The target is a Suppressor of fused-like domain-containing protein from Sphingomonadaceae.

Target sequence: MSELPTDFDVVVFPHHGERDIWTYATVGMAQPGDDAPIELHLFSPDRSDAIVEILYAVVHYHRTGTRLGLGDSVNFGRPWLSGATCDHGLISLPYLDGPELEIGTIGINTVHFYWLVPITAAEKAYKARHGLEALETRFEEGGLDYCNPARPSMV

Starting minibinder sequence: SNLTEREVRDLLIFIILLKAQLRGATVPGYEEKKEYYLERLEELAEEIETGETELTFEEAKELAQEIYNEAIEAYDEAAQ

Every structure and effect described here comes from a structure prediction model, with no binding measured in the laboratory.

## Mutant 1: position 49

What happens when the starting binder, our first template, takes E to P at position 49, in helix 2?

The substitution is predicted to destabilize the complex. Binder E49 hydrogen-bonds to the backbone of G107 in a target loop, whereas proline makes no lasting contact. The lost bond may be the cause, and proline's tendency to disrupt helices could add to the cost.

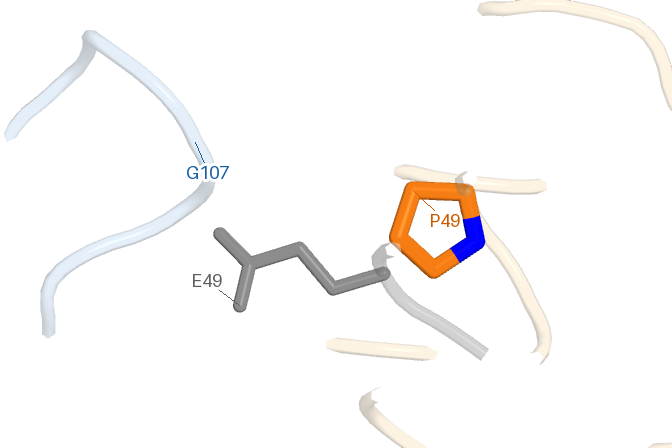
E to P at position 49 near target G107, with the old side chain gray, the new one orange and the target blue. Dashes in these pictures mark polar contacts in a single prediction; the discussion ignores those that don't recur across predictions.

## Mutant 2: positions 10 and 23

How does the binder fare with D to A at position 10 and R to S at position 23, both in helix 1?

Predicted stability is about the same, so the template stays. Alanine removes a negative charge near target D7 but only grazes target V27, against which aspartate rested. Serine gives up a faint contact with target E100. Elsewhere, binder E5 meets target P32, while binder R9 leaves target I106 and binder Q21 loses its hydrogen bond to target T23. Gains and losses may cancel.

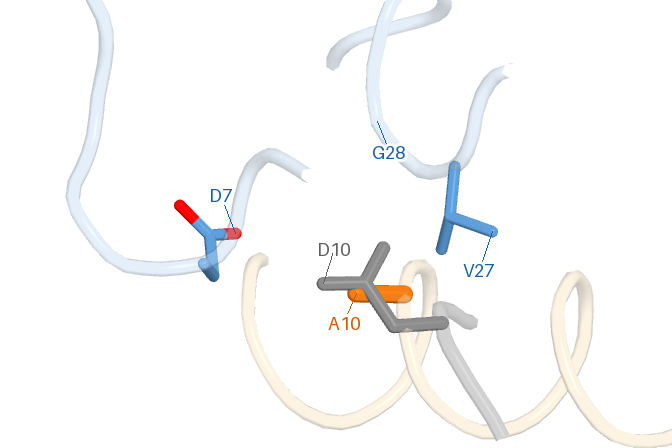
D to A at position 10, with target D7, V27 and G28.

## Mutant 3: position 49

What follows from E to H at position 49, in helix 2?

Histidine is predicted to destabilize the complex. Like proline, it loses the bond to target G107, which suggests that helix disruption is not the whole explanation. New contacts appear with target V12, F13 and H16, but binder R9, I13 and L17 part from target I106, V27 and A25, respectively.

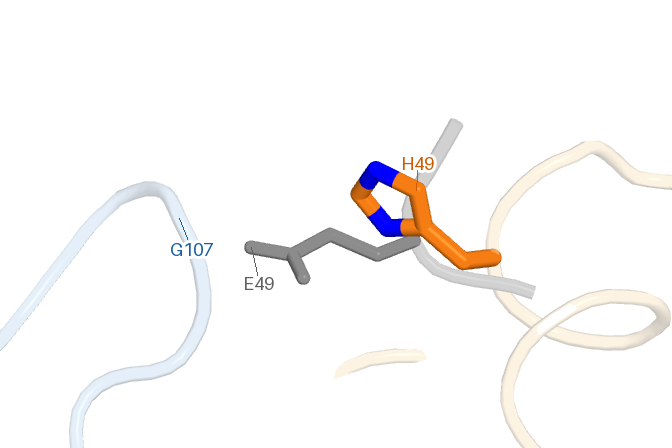
E to H at position 49, beside target G107.

## Mutant 4: positions 26 and 75

What is the effect of T to H at position 26, in a binder loop, together with Y to H at position 75, in helix 3?

The pair leaves predicted stability essentially unchanged and is not kept. Binder H26 rests against target E18, which threonine only brushed. Binder H75 trades tyrosine's packing and backbone hydrogen bond at target G17 for packing and a hydrogen bond at target H16, plausibly an even exchange.

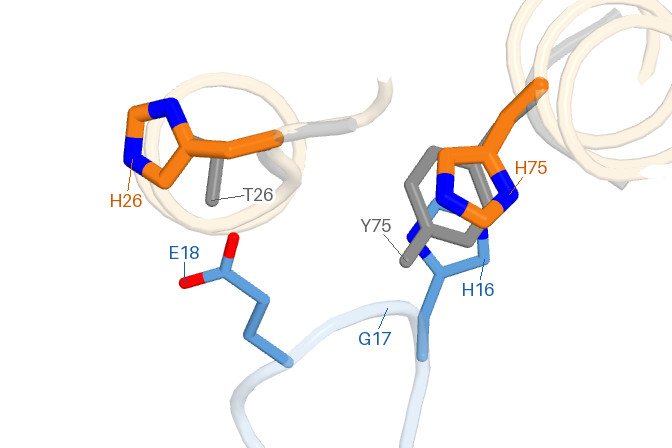
T to H at position 26 and Y to H at position 75, with target H16, G17 and E18.

## Mutant 5: position 14

How does the complex respond to F to E at position 14, in the binder's helix 1?

This is predicted to destabilize the complex greatly. Binder F14 covers V11 on a target strand, and glutamate finds no steady partner. The likely cost is placing a charge, which prefers water, over a nonpolar surface. Binder Q21 gains a hydrogen bond to target H15, while binder Y75 loses its bond to target G17.

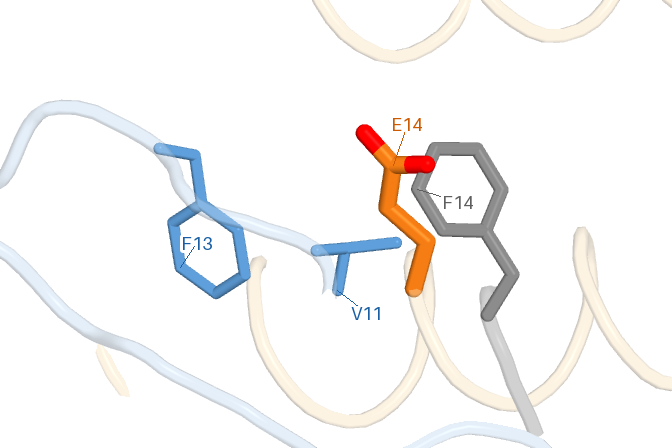
F to E at position 14, with target V11 and F13.

## Mutant 6: position 10

What does D to N at position 10, in helix 1, do?

Asparagine is predicted to stabilize the complex, and this mutant becomes the template. Binder D10 holds a negative charge close to another on target D7. Asparagine is nearly the same shape, but neutral and able to donate a hydrogen bond. It bonds to target D7 while still leaning on target V27, apparently turning repulsion into attraction without sacrificing packing.

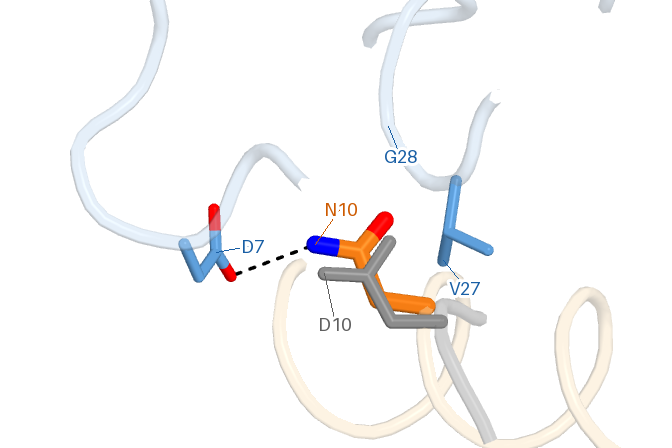
D to N at position 10, with target D7, V27 and G28.

## Mutant 7: positions 6 and 21

What if helix 1 takes both R to Y at position 6 and Q to R at position 21?

Together they are predicted to destabilize the complex severely. Binder Y6 lies against target P32 but cannot replace arginine's salt bridge with target D7. Binder R21 keeps the contact with target F13 and adds hydrogen bonds to target H15 and T23, and binder N10 gains one to the target D7 backbone. The lost salt bridge is a reasonable suspect, although neither substitution is tested alone.

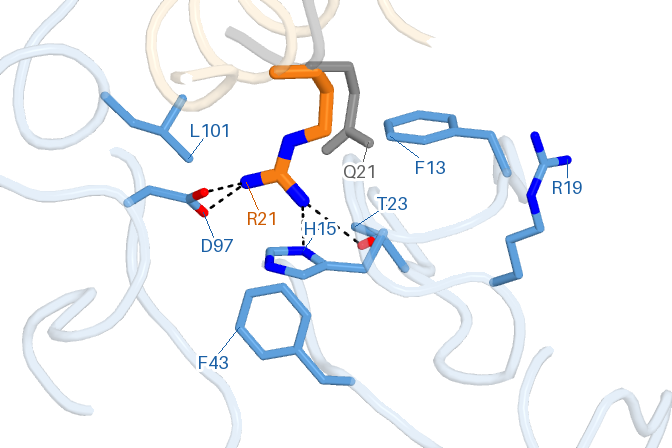
Q to R at position 21, with target residues including F13, H15 and T23.

## Mutant 8: positions 10 and 20

How do N to P at position 10 and A to V at position 20, both in helix 1, play out?

A large destabilization of the complex is predicted. Proline touches target D7 but cannot donate a hydrogen bond, and valine loses alanine's contact with target L101. Binder R6 also loses its salt bridge, and binder L17 and I72 separate from target F13 and H16, though the binder G24 backbone gains a bond to that histidine. Proline may distort the helix, or valine may fit poorly; their shares cannot be separated.

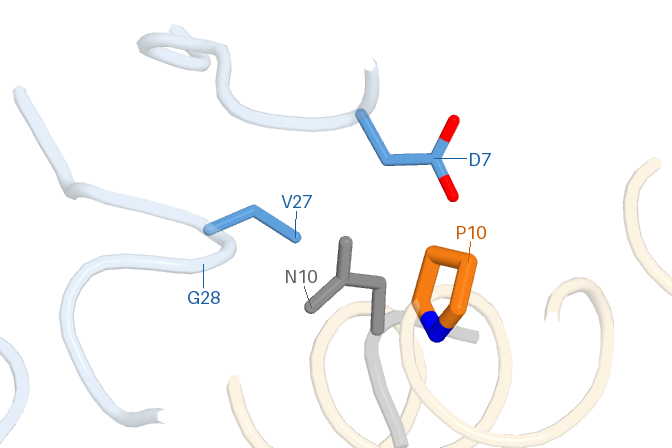
N to P at position 10, with target D7, V27 and G28.

## Mutant 9: position 49

What comes of E to V at position 49, in helix 2?

Valine is predicted to strongly destabilize the complex. In this template binder E49 only skims target G107, and valine has no steady contact, so the local change explains little. The salt bridge from binder R6 to target D7 disappears, which may matter more than the contacts gained with target F13 and the backbones of target D7 and P14.

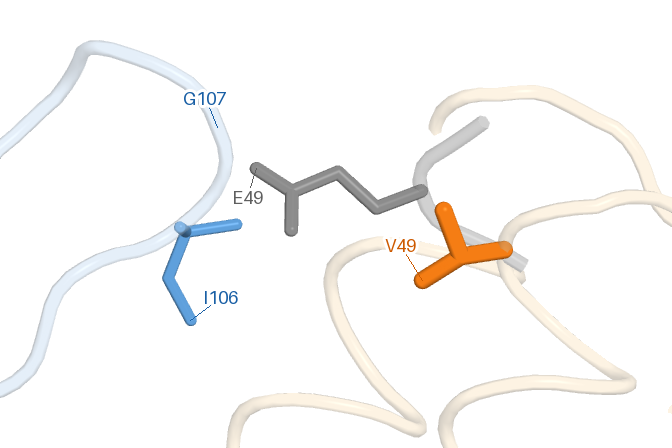
E to V at position 49, with target I106 and G107.

## Mutant 10: position 10

How does N to S at position 10, in helix 1, compare with the template?

It is predicted to destabilize the complex. Serine still hydrogen-bonds to target D7, but the shorter side chain no longer rests on target V27. Asparagine's advantage therefore seems to lie in doing both jobs at once.

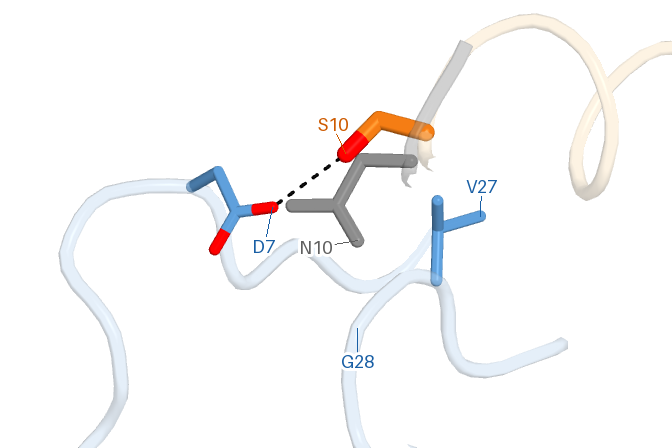
N to S at position 10, with target D7, V27 and G28.

## Mutant 11: position 49

What is the result of E to W at position 49, in helix 2?

The prediction is that tryptophan greatly destabilizes the complex. Its ring lies against target G107, which glutamate scarcely reaches in this template, and binder R9 gains contact with target Q31. These added contacts do not explain the result. Since proline, histidine, valine and tryptophan all remove a negative charge, that charge may matter here.

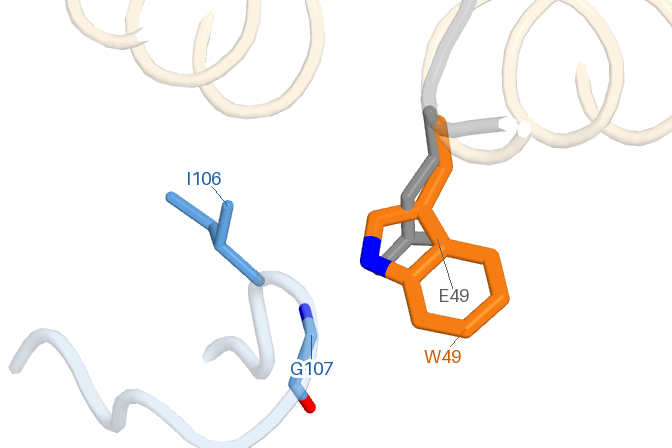
E to W at position 49, with target I106 and G107.

## Mutant 12: position 17

Does L to I at position 17, in helix 1, shift the balance?

No appreciable change in stability is predicted, and leucine stays. Both isomers nestle among target F13, A25 and F113, so this hydrophobic patch appears to accept either shape. Elsewhere, binder R9 gains a hydrogen bond to the target A30 backbone as binder N10 loses its bond to target D7.

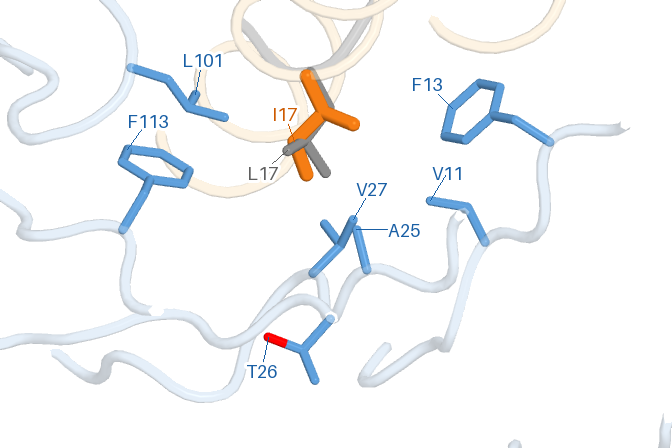
L to I at position 17, with target residues including F13, A25 and F113.

## Mutant 13: position 9

What happens with R to M at position 9, in helix 1?

Methionine is predicted to stabilize the complex and joins N10 in the template. It keeps arginine's contacts with target P32 and I106 and extends them to target A30 and Q31. A flexible, uncharged side chain probably suits this largely nonpolar site better. Contacts also form between binder E5 and target P32, binder F14 and target V27, and binder F57 and target D7.

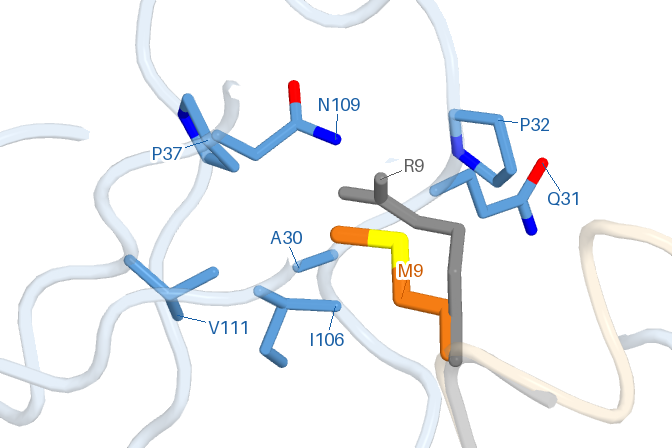
R to M at position 9, with target residues including A30, Q31, P32 and I106.

## Mutant 14: positions 23 and 61

What do R to H at position 23, in helix 1, and K to R at position 61, in helix 3, do together?

The pair is predicted to stabilize the complex, and both are carried forward. Binder H23 lightly touches target E100, where arginine had no steady contact. Binder R61 preserves lysine's salt bridge with target D9, perhaps with better geometry from its broad, flat charged group. Binder N10 shifts its packing from target V27 to target D7. These modest changes do not clearly explain the gain, and neither substitution can be credited alone.

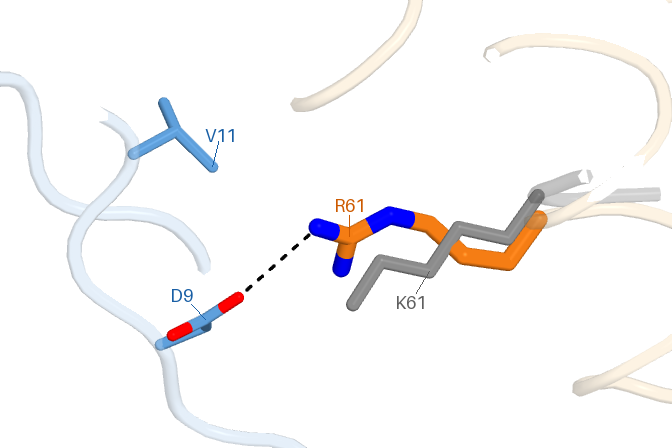
K to R at position 61, with target D9 and V11.

## Mutant 15: positions 23 and 24

How does the template respond to H to Y at position 23 and G to Q at position 24, both in helix 1?

The complex is predicted to be about as stable as before, so neither is adopted. Tyrosine, like histidine, only brushes target E100. Glutamine hydrogen-bonds to target D97, but glycine's backbone bond to target H16 is gone, so one bond may simply replace another.

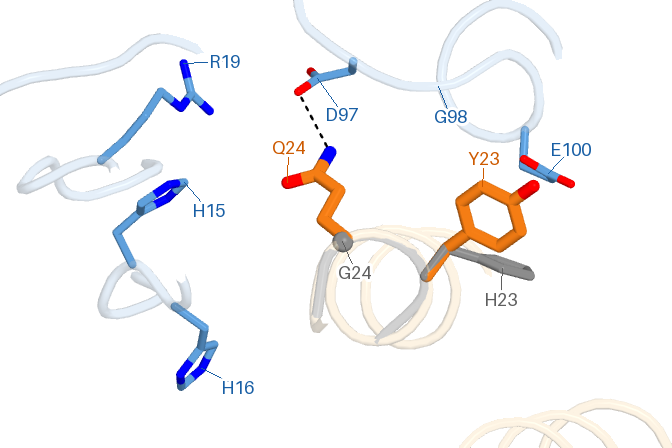
H to Y at position 23 and G to Q at position 24, with target residues including H16, D97 and E100.

## Mutant 16: position 24

And what of G to N at position 24, late in helix 1?

Predicted stability hardly moves, and glycine remains. Asparagine makes only a glancing contact with target H16 in place of the backbone hydrogen bond. With nothing evident to replace it, that bond seems to contribute little.

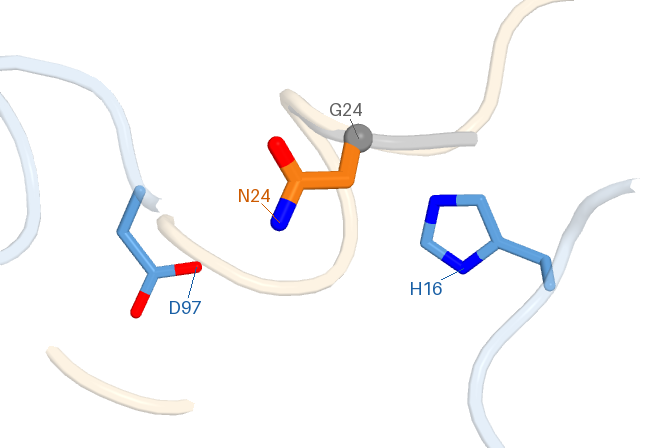
G to N at position 24, with target H16 and D97.

## Mutant 17: position 75

What is the effect of Y to L at position 75, in helix 3?

Leucine is predicted neither to stabilize nor to destabilize the complex noticeably, and the template stands. Binder Y75 sits against target H16 and hydrogen-bonds to its backbone. Leucine keeps only the packing, which suggests that the tyrosine hydroxyl is dispensable.

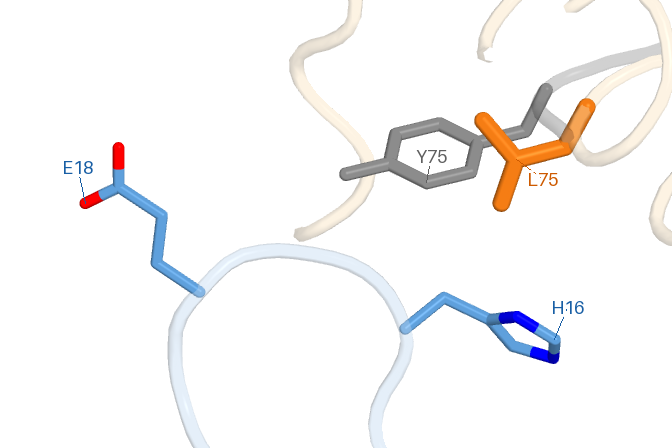
Y to L at position 75, with target H16 and E18.

## What the predictions favor

The best design is mutant 14, predicted to form a far more stable complex than the starting binder. It carries R to M at position 9, D to N at position 10, R to H at position 23 and K to R at position 61.

Final sequence: SNLTEREVMNLLIFIILLKAQLHGATVPGYEEKKEYYLERLEELAEEIETGETELTFEEARELAQEIYNEAIEAYDEAAQ

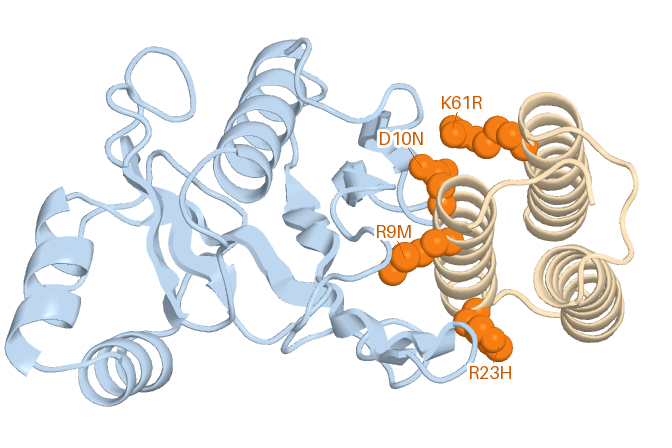
The final complex, with the target pale blue, the binder pale orange and the side chains that differ from the start as orange spheres.

The predictions favor a hydrophobic face on helix 1 laid across the target's strands. Binder L12, I13, F14, I16, L17 and L18 cover target V11, F13, A25, V27, I106 and F113, and methionine at position 9 extends that face to the loop around target P32. Position 17 accepts leucine or isoleucine, but a negative charge at position 14 is strongly disfavored.

The target's acidic D7 and D9 call for complementary partners: arginine at binder position 6, a positive side chain at 61, and a neutral hydrogen-bond donor at 10, where asparagine does better than serine or aspartate. Position 49 favors glutamate over every replacement tried, despite its sparse contacts, while positions 24 and 75 are more forgiving.

The predictions also caution against proline within helix 1 and against losing the salt bridge from binder R6 to target D7, although both occur only alongside other changes. Extra contacts alone are no assurance of greater predicted stability.